The binder covers a largely hydrophobic surface on a 2OG-Fe dioxygenase from Bacillales, where strands and neighbouring loops present aliphatic and aromatic side chains among a few charged ones.

Target sequence: MKVLHKRHLLEEKGYSRFHLAEEITDLDVDLYLKALEKEFENLPIDPYAVNKNRYRRYSRAIIMPWSKKIEWLPNYHLNGTPVCEYFQGRFNREYLEDYRAFAPLSDAVKANPLLHRIIQYDFEMTFWDDRELILPIHVGVHFVKMLAETDQDQSVASPDHIHQDGEPFTFVHLIARRNVAGGINTIATTECAGKRREEVDEQLIIEEFELKEPLESYGVCDKMVSHYVSAVKKGPDAVPGERSAILIDYTPLITCLN

The binder is a 123-residue nanobody, starting as: QLQLVETGGGLVKPGGSLRLSCVVSGFTVSKLWLAWVRQAPGKELEWVSSISARADHAYYEDSVKGRFTISTDNAKNTLYLQMSSLKPEDTAVYYCARLYDFGYDDPNDPPHWGQGTQVTVSS

This is the structural model for those sequences.
Amino acid sequence: MKVLHKRHLLEEKGYSRFHLAEEITDLDVDLYLKALEKEFENLPIDPYAVNKNRYRRYSRAIIMPWSKKIEWLPNYHLNGTPVCEYFQGRFNREYLEDYRAFAPLSDAVKANPLLHRIIQYDFEMTFWDDRELILPIHVGVHFVKMLAETDQDQSVASPDHIHQDGEPFTFVHLIARRNVAGGINTIATTECAGKRREEVDEQLIIEEFELKEPLESYGVCDKMVSHYVSAVKKGPDAVPGERSAILIDYTPLITCLN
Amino acid sequence: QLQLVETGGGLVKPGGSLRLSCVVSGFTVSKLWLAWVRQAPGKELEWVSSISARADHAYYEDSVKGRFTISTDNAKNTLYLQMSSLKPEDTAVYYCARLYDFGYDDPNDPPHWGQGTQVTVSS
Repeated sequence: MKVLHKRHLLEEKGYSRFHLAEEITDLDVDLYLKALEKEFENLPIDPYAVNKNRYRRYSRAIIMPWSKKIEWLPNYHLNGTPVCEYFQGRFNREYLEDYRAFAPLSDAVKANPLLHRIIQYDFEMTFWDDRELILPIHVGVHFVKMLAETDQDQSVASPDHIHQDGEPFTFVHLIARRNVAGGINTIATTECAGKRREEVDEQLIIEEFELKEPLESYGVCDKMVSHYVSAVKKGPDAVPGERSAILIDYTPLITCLN
Repeated sequence: QLQLVETGGGLVKPGGSLRLSCVVSGFTVSKLWLAWVRQAPGKELEWVSSISARADHAYYEDSVKGRFTISTDNAKNTLYLQMSSLKPEDTAVYYCARLYDFGYDDPNDPPHWGQGTQVTVSS
């Protein structure tokens, strides 16, 4: 299926569902997907998760709109340990008290050809003001594992309400789903932002779905829809529940030029 | 109140060199993502180079790679563009710009530009 058709849906409806295995045909997807899956085996716990049921790595890159060339941003080092820093608010920029430090993606993952193609494919679905395209576009790449080891465990996509993220475009790519109850994706109108899923008029729900197959995916245009994923719980089998995904967001470095 | 003031433009012969300066006021230069962009007569704005916060990494448009160097000087709170091997097609007004830093900047705050400095490469 051509990326231009999926871009048209994203632009018209504010979201688009697709399957990368059908879209990426010029490389050995199964080989490189297995390499990405291995990174999820070594994800450290998300230090900012309340219940320790979420595991995360994060790295930043830029993509050149004119060539689609990708360049990874360097890591910062805290006491010899590589981290990728994320700012939380404008008041704290000069003092840096609100920096969050995540473990970066490994060098092997950053060099992975499938990850590169995913970033380029997702970027081609995005749409921008022409003046935003004169500069490189910032790319946030998240590896997120949600795990439920017992029937009492659940992993929560924070927040527990329908929301908009602030990044103009965000994409979700399923990598693994094993023995999961929950993890239901909701696309809703923007009026639903800030509300719990059960509080929302069903007429405002645009679509609900599960991602089931590796590389099953969706993207959202943040200003056009709101979204939510329900808690991940262990399914009926005797093994842990796991939902592992790559999240990719896109942000212009200049939002308006005169 | 961020201010960006470009200087250092002028007339130069092909093959020559210039250093552009952008003095930053109101913010610490090392905490900003900064760029040089240019506009040739009758043309659209074109990205030239960017430097990340803390000057960790510099990025260049392909046509200037190897000829231009972006840098900062924290003591002078100044961004530079060292241009060498200048060509007539480098003729433009050059602007210093503050880039949006996701996660910190309010997306409703307008980006900030300097007023520009003219570079003319001519025999």

Numbering is sequential along each chain and follows no antibody scheme. All structures and effects here come from computational prediction, and none has been confirmed by experiment.

At the start, the binder's CDR3 runs along target L253 and reaches R60 and R90, its CDR2 lies by target L73 and P74, and its framework W47 rests against target M64, W66, L135 and P136.

## Mutant 1: positions 59 and 107

Y59->R with P107->I reduces predicted binding. Binder Y59 lies against target I62, E71 and L73, while P107 in CDR3 only grazes target T255. The mutant cannot be placed reliably. Losing the ring is a plausible cause, though the two mutations are not separated here.

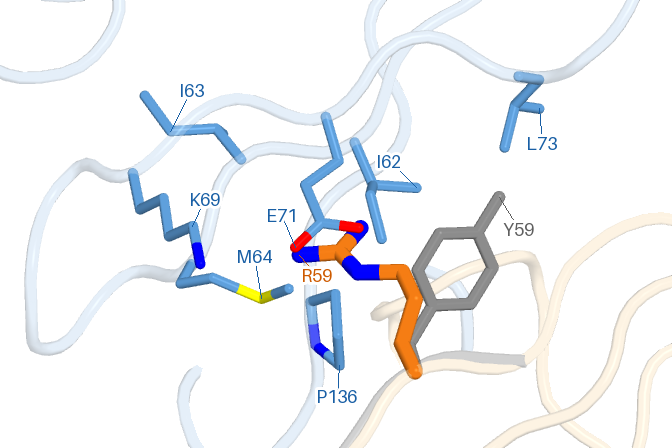
Y59->R overlaid on the earlier pose near target I62, E71 and L73, with the old side chain gray, the new one orange and target residues blue. Dashes in these pictures mark polar contacts in a single prediction; the text counts only contacts that most of the models share.

## Mutant 2: position 103

Predicted binding is reduced by G103->I. This CDR3 glycine forms main-chain hydrogen bonds with target Q88 and G89. A branched residue may disturb that arrangement in this version of the loop, but there is no dependable pose to check.

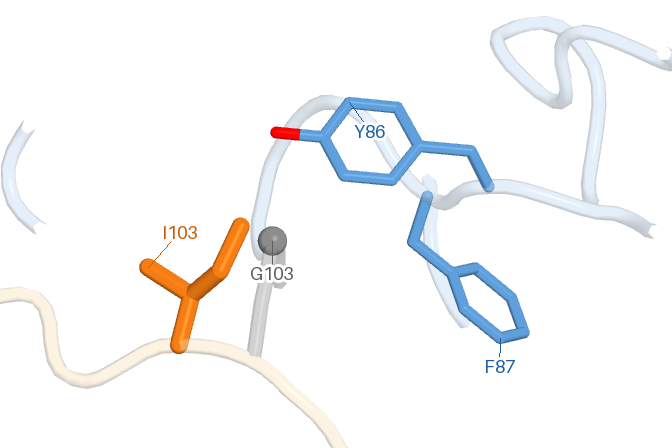
G103->I overlaid on the earlier pose, beside target Y86 and F87.

## Mutant 3: position 104

Y104->L leaves predicted binding essentially unchanged. The CDR3 tyrosine contacts target F87 and R90 and bonds to the R90 backbone, whereas leucine just brushes F87. The binder shifts, and its P111 leaves target C256, so these contacts seem dispensable. The tyrosine stays.

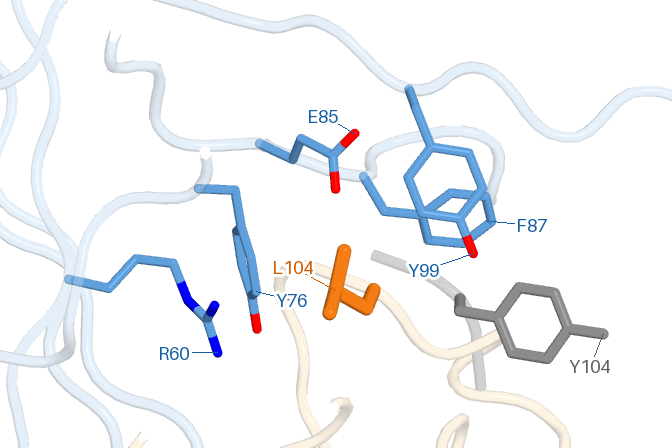
Y104->L near target E85 and F87, with the old binder overlaid on the new pose.

## Mutant 4: positions 54 and 99

Together, R54->E and L99->K reduce predicted binding. Binder R54 touches target Y76 and forms a salt bridge with E85, while binder L99 sits against target L135 and L253. No convincing pose emerges. Either an acid facing E85 or a charge among the leucines could be responsible.

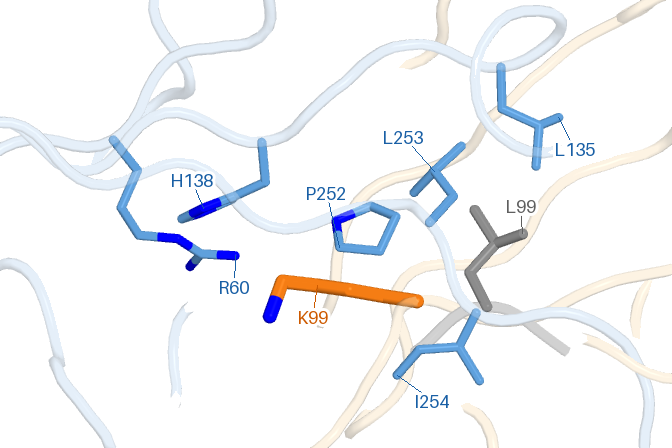
L99->K with target L135, H138 and L253.

## Mutant 5: positions 98 and 99

With R98->W and L99->I in CDR3, predicted binding is reduced. R98 only skims target I254, while L99 meets target L135 and L253. The mutant's placement is uncertain, and either tryptophan's bulk or isoleucine's different branching might spoil the fit.

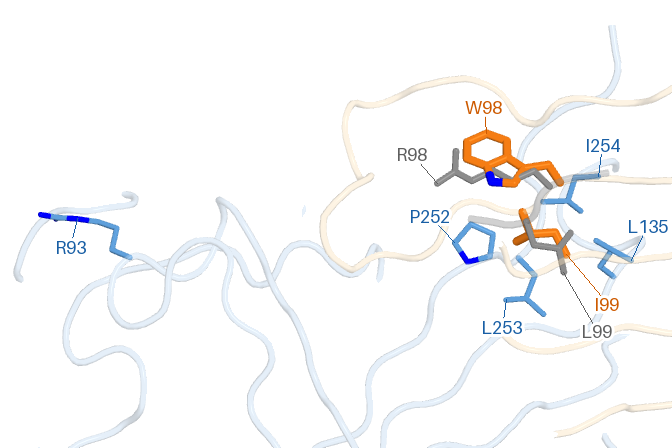
R98->W and L99->I near target L135, L253 and I254.

## Mutant 6: position 50

S50->R reduces predicted binding. This CDR2 serine makes no consistent target contact, and the mutant has no trustworthy pose, so contacts do not explain the result. Arginine may simply need more room than the site offers.

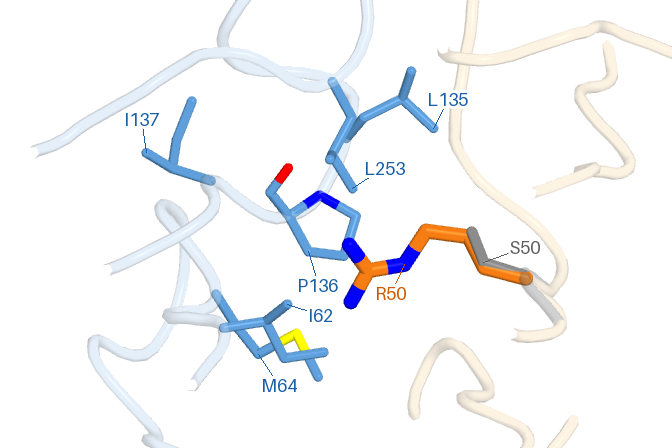
S50->R overlaid on the earlier pose, near target I62, M64 and P136.

## Mutant 7: position 59

On its own, Y59->K reduces predicted binding and leaves the pose unresolved. As with arginine, a flexible cation is probably a poor substitute for a flat ring against target I62 and L73, even with acidic E71 nearby.

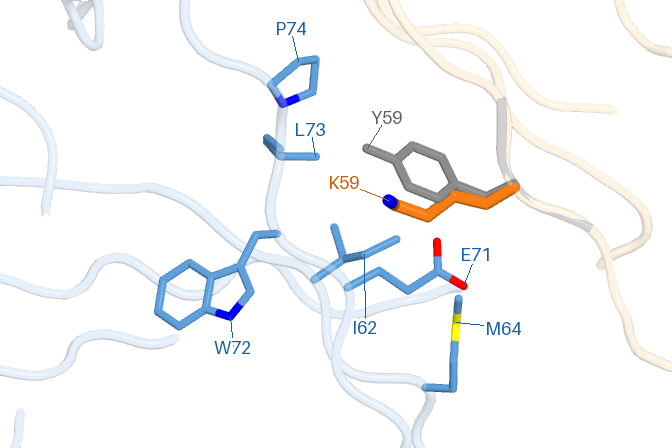
Y59->K overlaid on the earlier pose, among target I62, E71 and L73.

## Mutant 8: position 111

P111->T greatly improves predicted binding and gives a new running best. The CDR3 proline rests against target C256, whereas threonine hydrogen-bonds with target T255, including backbone to backbone. Unlike proline, it has an amide hydrogen and a hydroxyl to offer, which probably explains the gain. The backbone of binder D109 also bonds to T255, although binder W33, R54 and Y59 lose contact with target L73, Y76 and E71, respectively.

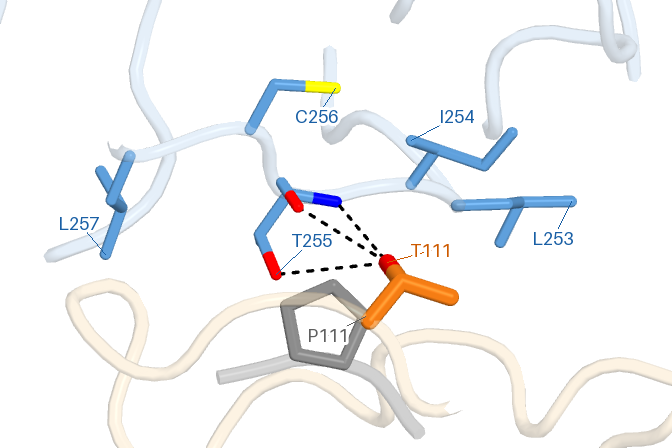
P111->T alongside target I254, T255 and C256.

## Mutant 9: position 105

Predicted binding is sharply reduced by D105->R. The CDR3 aspartate has only a glancing contact with target R90, and the mutant cannot be positioned with confidence. Charge repulsion or a reshaped loop is possible, but so faint a contact does not account for the loss.

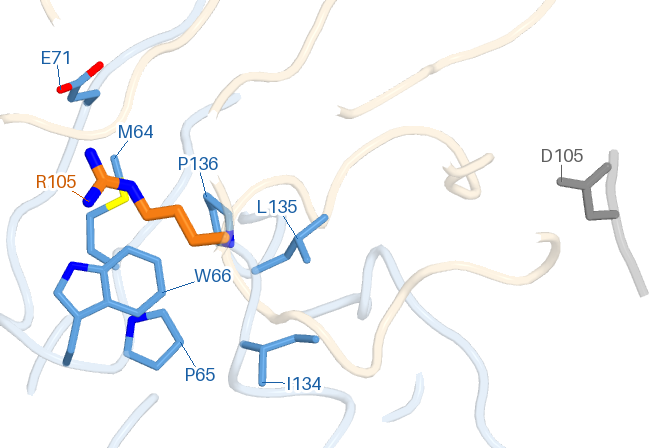
D105->R overlaid on the earlier pose, with target M64, W66 and L135.

## Mutant 10: position 52

S52->I improves predicted binding and joins T111 in the running best. The CDR2 serine has no stable partner, while isoleucine reaches target L73, and binder W33 gains contact with target H138. The larger side chain probably extends the hydrophobic interface.

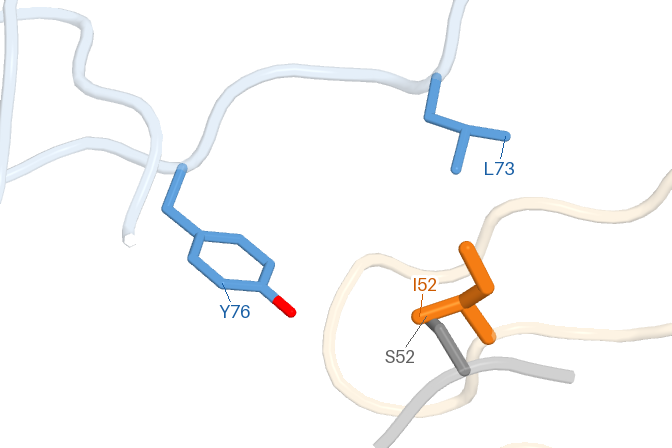
S52->I beside target L73 and Y76.

## Mutant 11: positions 59 and 106

Combining Y59->K with D106->N greatly reduces predicted binding. In the running best, Y59 contacts target I62 and E71, and D106 in CDR3 lightly touches target R90. No reliable pose results. The lysine is already unfavorable alone in mutant 7, and the asparagine's share is unknown.

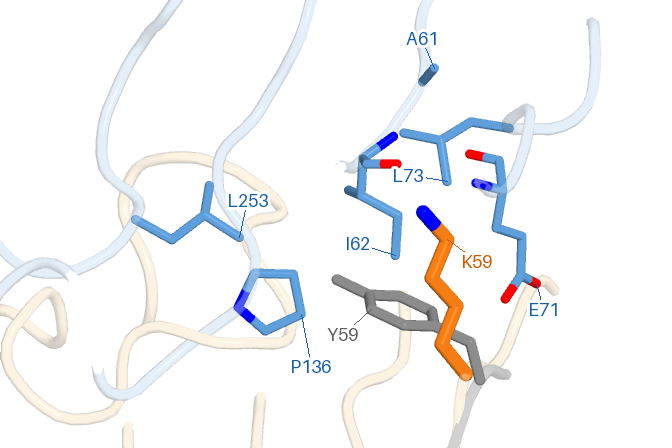
Y59->K overlaid on the earlier pose, near target I62 and E71.

## Mutant 12: position 110

After P110->I, predicted binding is much reduced. This CDR3 proline sits against target C256, and the mutant's pose is undetermined. Its ring may hold the loop in shape next to binder T111, which isoleucine's hydrophobicity would not replace.

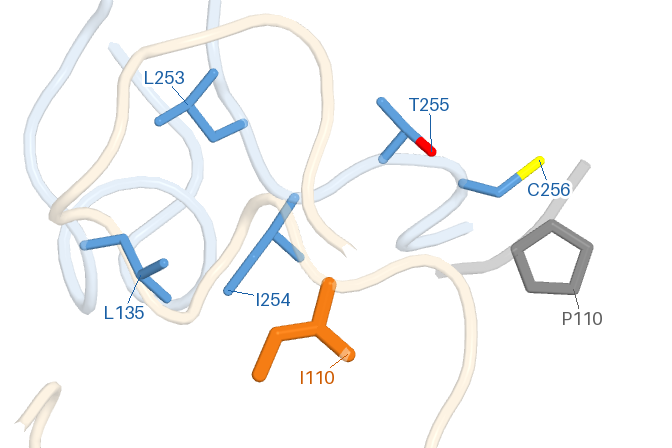
P110->I overlaid on the earlier pose, by target T255 and C256.

## Mutant 13: positions 103 and 107

G103->I with P107->M leaves predicted binding about the same, and neither is kept. Binder G103 now only grazes target F87, and isoleucine reaches target R60 and E85. Methionine gives up the proline's faint contacts, while binder F102 trades target Q88 and E167 for Y86 and H138. The contrast with mutant 2 may arise because the glycine's backbone bonds are already gone, or because methionine compensates.

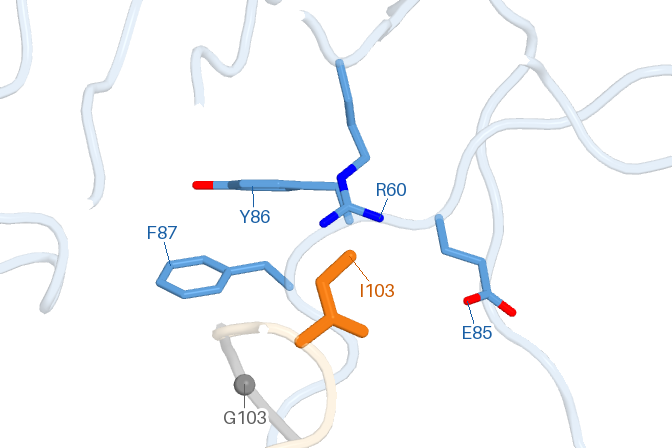
G103->I with target R60, E85 and F87.

## Mutant 14: positions 102 and 104

Predicted binding is improved by F102->P with Y104->F, and both enter the running best. Binder F102 contacts target Q88, F91, G166, E167 and T251, whereas proline settles against H138, T251 and L253. The ring at binder position 104 moves from target F87 to Y76 and E85. Proline may stiffen CDR3 in a useful shape, but neither mutation can be credited alone.

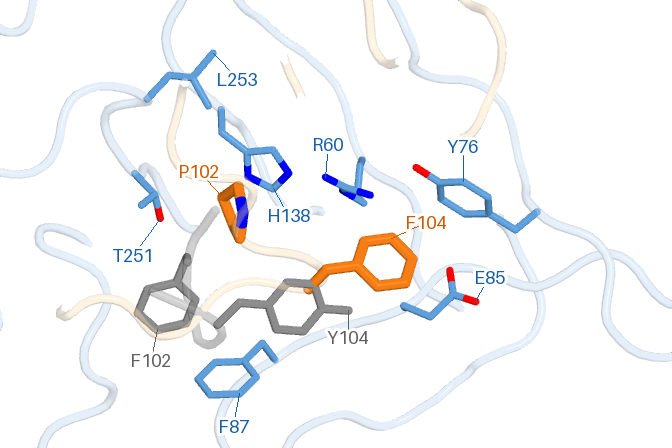
F102->P and Y104->F among target Y76, E85, H138 and L253.

## Mutant 15: positions 33 and 103

W33->Y with G103->R strongly reduces predicted binding. W33 in CDR1 spans target I62, L73, H138 and L253, and the smaller tyrosine keeps only L253. Arginine pairs with target E85 but approaches the like-charged R60, which loses its salt bridge to binder D101. Binder P102 and F104 also lose contacts. Both mutations could contribute.

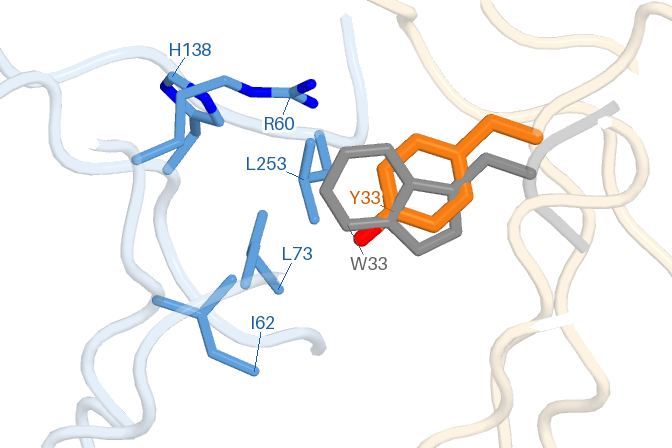
W33->Y with target I62, L73, H138 and L253.

## Mutant 16: position 57

With H57->L in CDR2, predicted binding is reduced. Leucine preserves the contact with target P74 but cannot make histidine's hydrogen bond to target E71. That loss apparently outweighs new contacts from binder Y59 to target L73 and from the binder F104 backbone to target Y99.

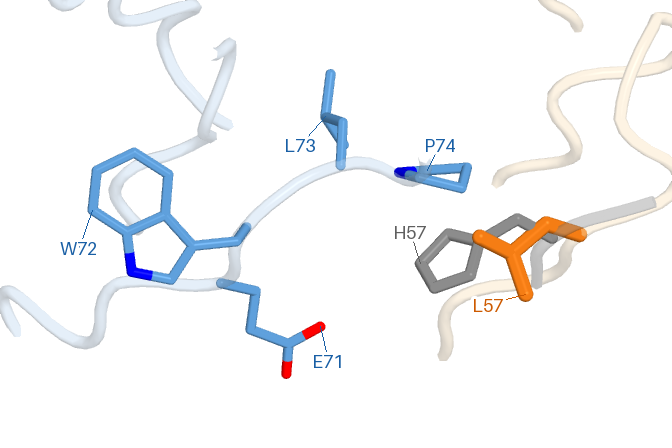
H57->L next to target E71 and P74.

## Mutant 17: position 100

Y100->F leaves predicted binding effectively unchanged and is not carried forward. Both CDR3 residues lean on target T251 and share a main-chain hydrogen bond with target L253. The hydroxyl and the tyrosine's contact with target T255 appear to matter little.

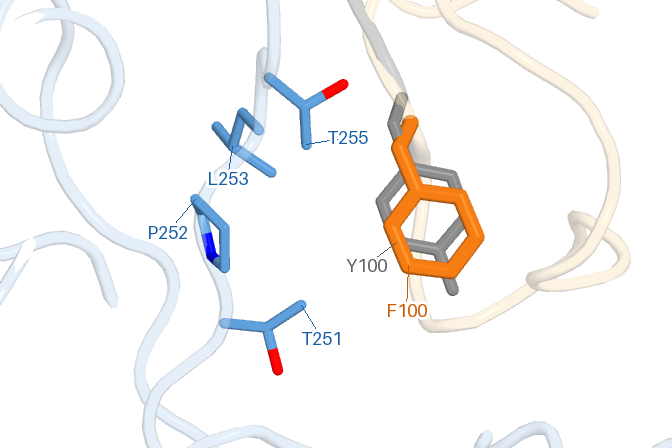
Y100->F beside target T251, L253 and T255.

## What this surface favors

The best design overall is mutant 14, carrying S52->I, F102->P, Y104->F and P111->T. Its interface is modelled with confidence, and its predicted binding is greatly improved over the start.

Final sequence: QLQLVETGGGLVKPGGSLRLSCVVSGFTVSKLWLAWVRQAPGKELEWVSSIIARADHAYYEDSVKGRFTISTDNAKNTLYLQMSSLKPEDTAVYYCARLYDPGFDDPNDPTHWGQGTQVTVSS

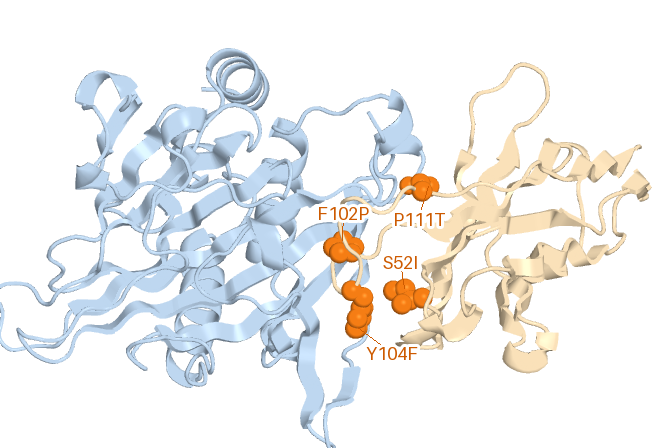
The final complex, with the target pale blue, the binder pale orange and side chains that differ from the start as orange spheres.

The predictions favor a hydrophobic centre over target I62, L73, L135 and L253. The binder supplies it through large aromatics at W33, W47 and Y59 and aliphatic side chains at I52 and L99, although W47 is never varied and W33 and L99 change only in double mutants.

In CDR3, they favor threonine at 111 for hydrogen bonding to target T255, proline at 110, and the pairing of P102 with F104. Position 100 accepts either tyrosine or phenylalanine. Around this centre, the favored design matches target charges with polar partners: binder H57 with target E71, and binder D101 with target R60.

The predictions disfavor a positive side chain at binder positions 50, 59 or 105, and an aliphatic replacement for H57 or P110. Shrinking W33, charging L99 and reversing the charge of R54 also look risky, though that evidence comes only from paired mutations.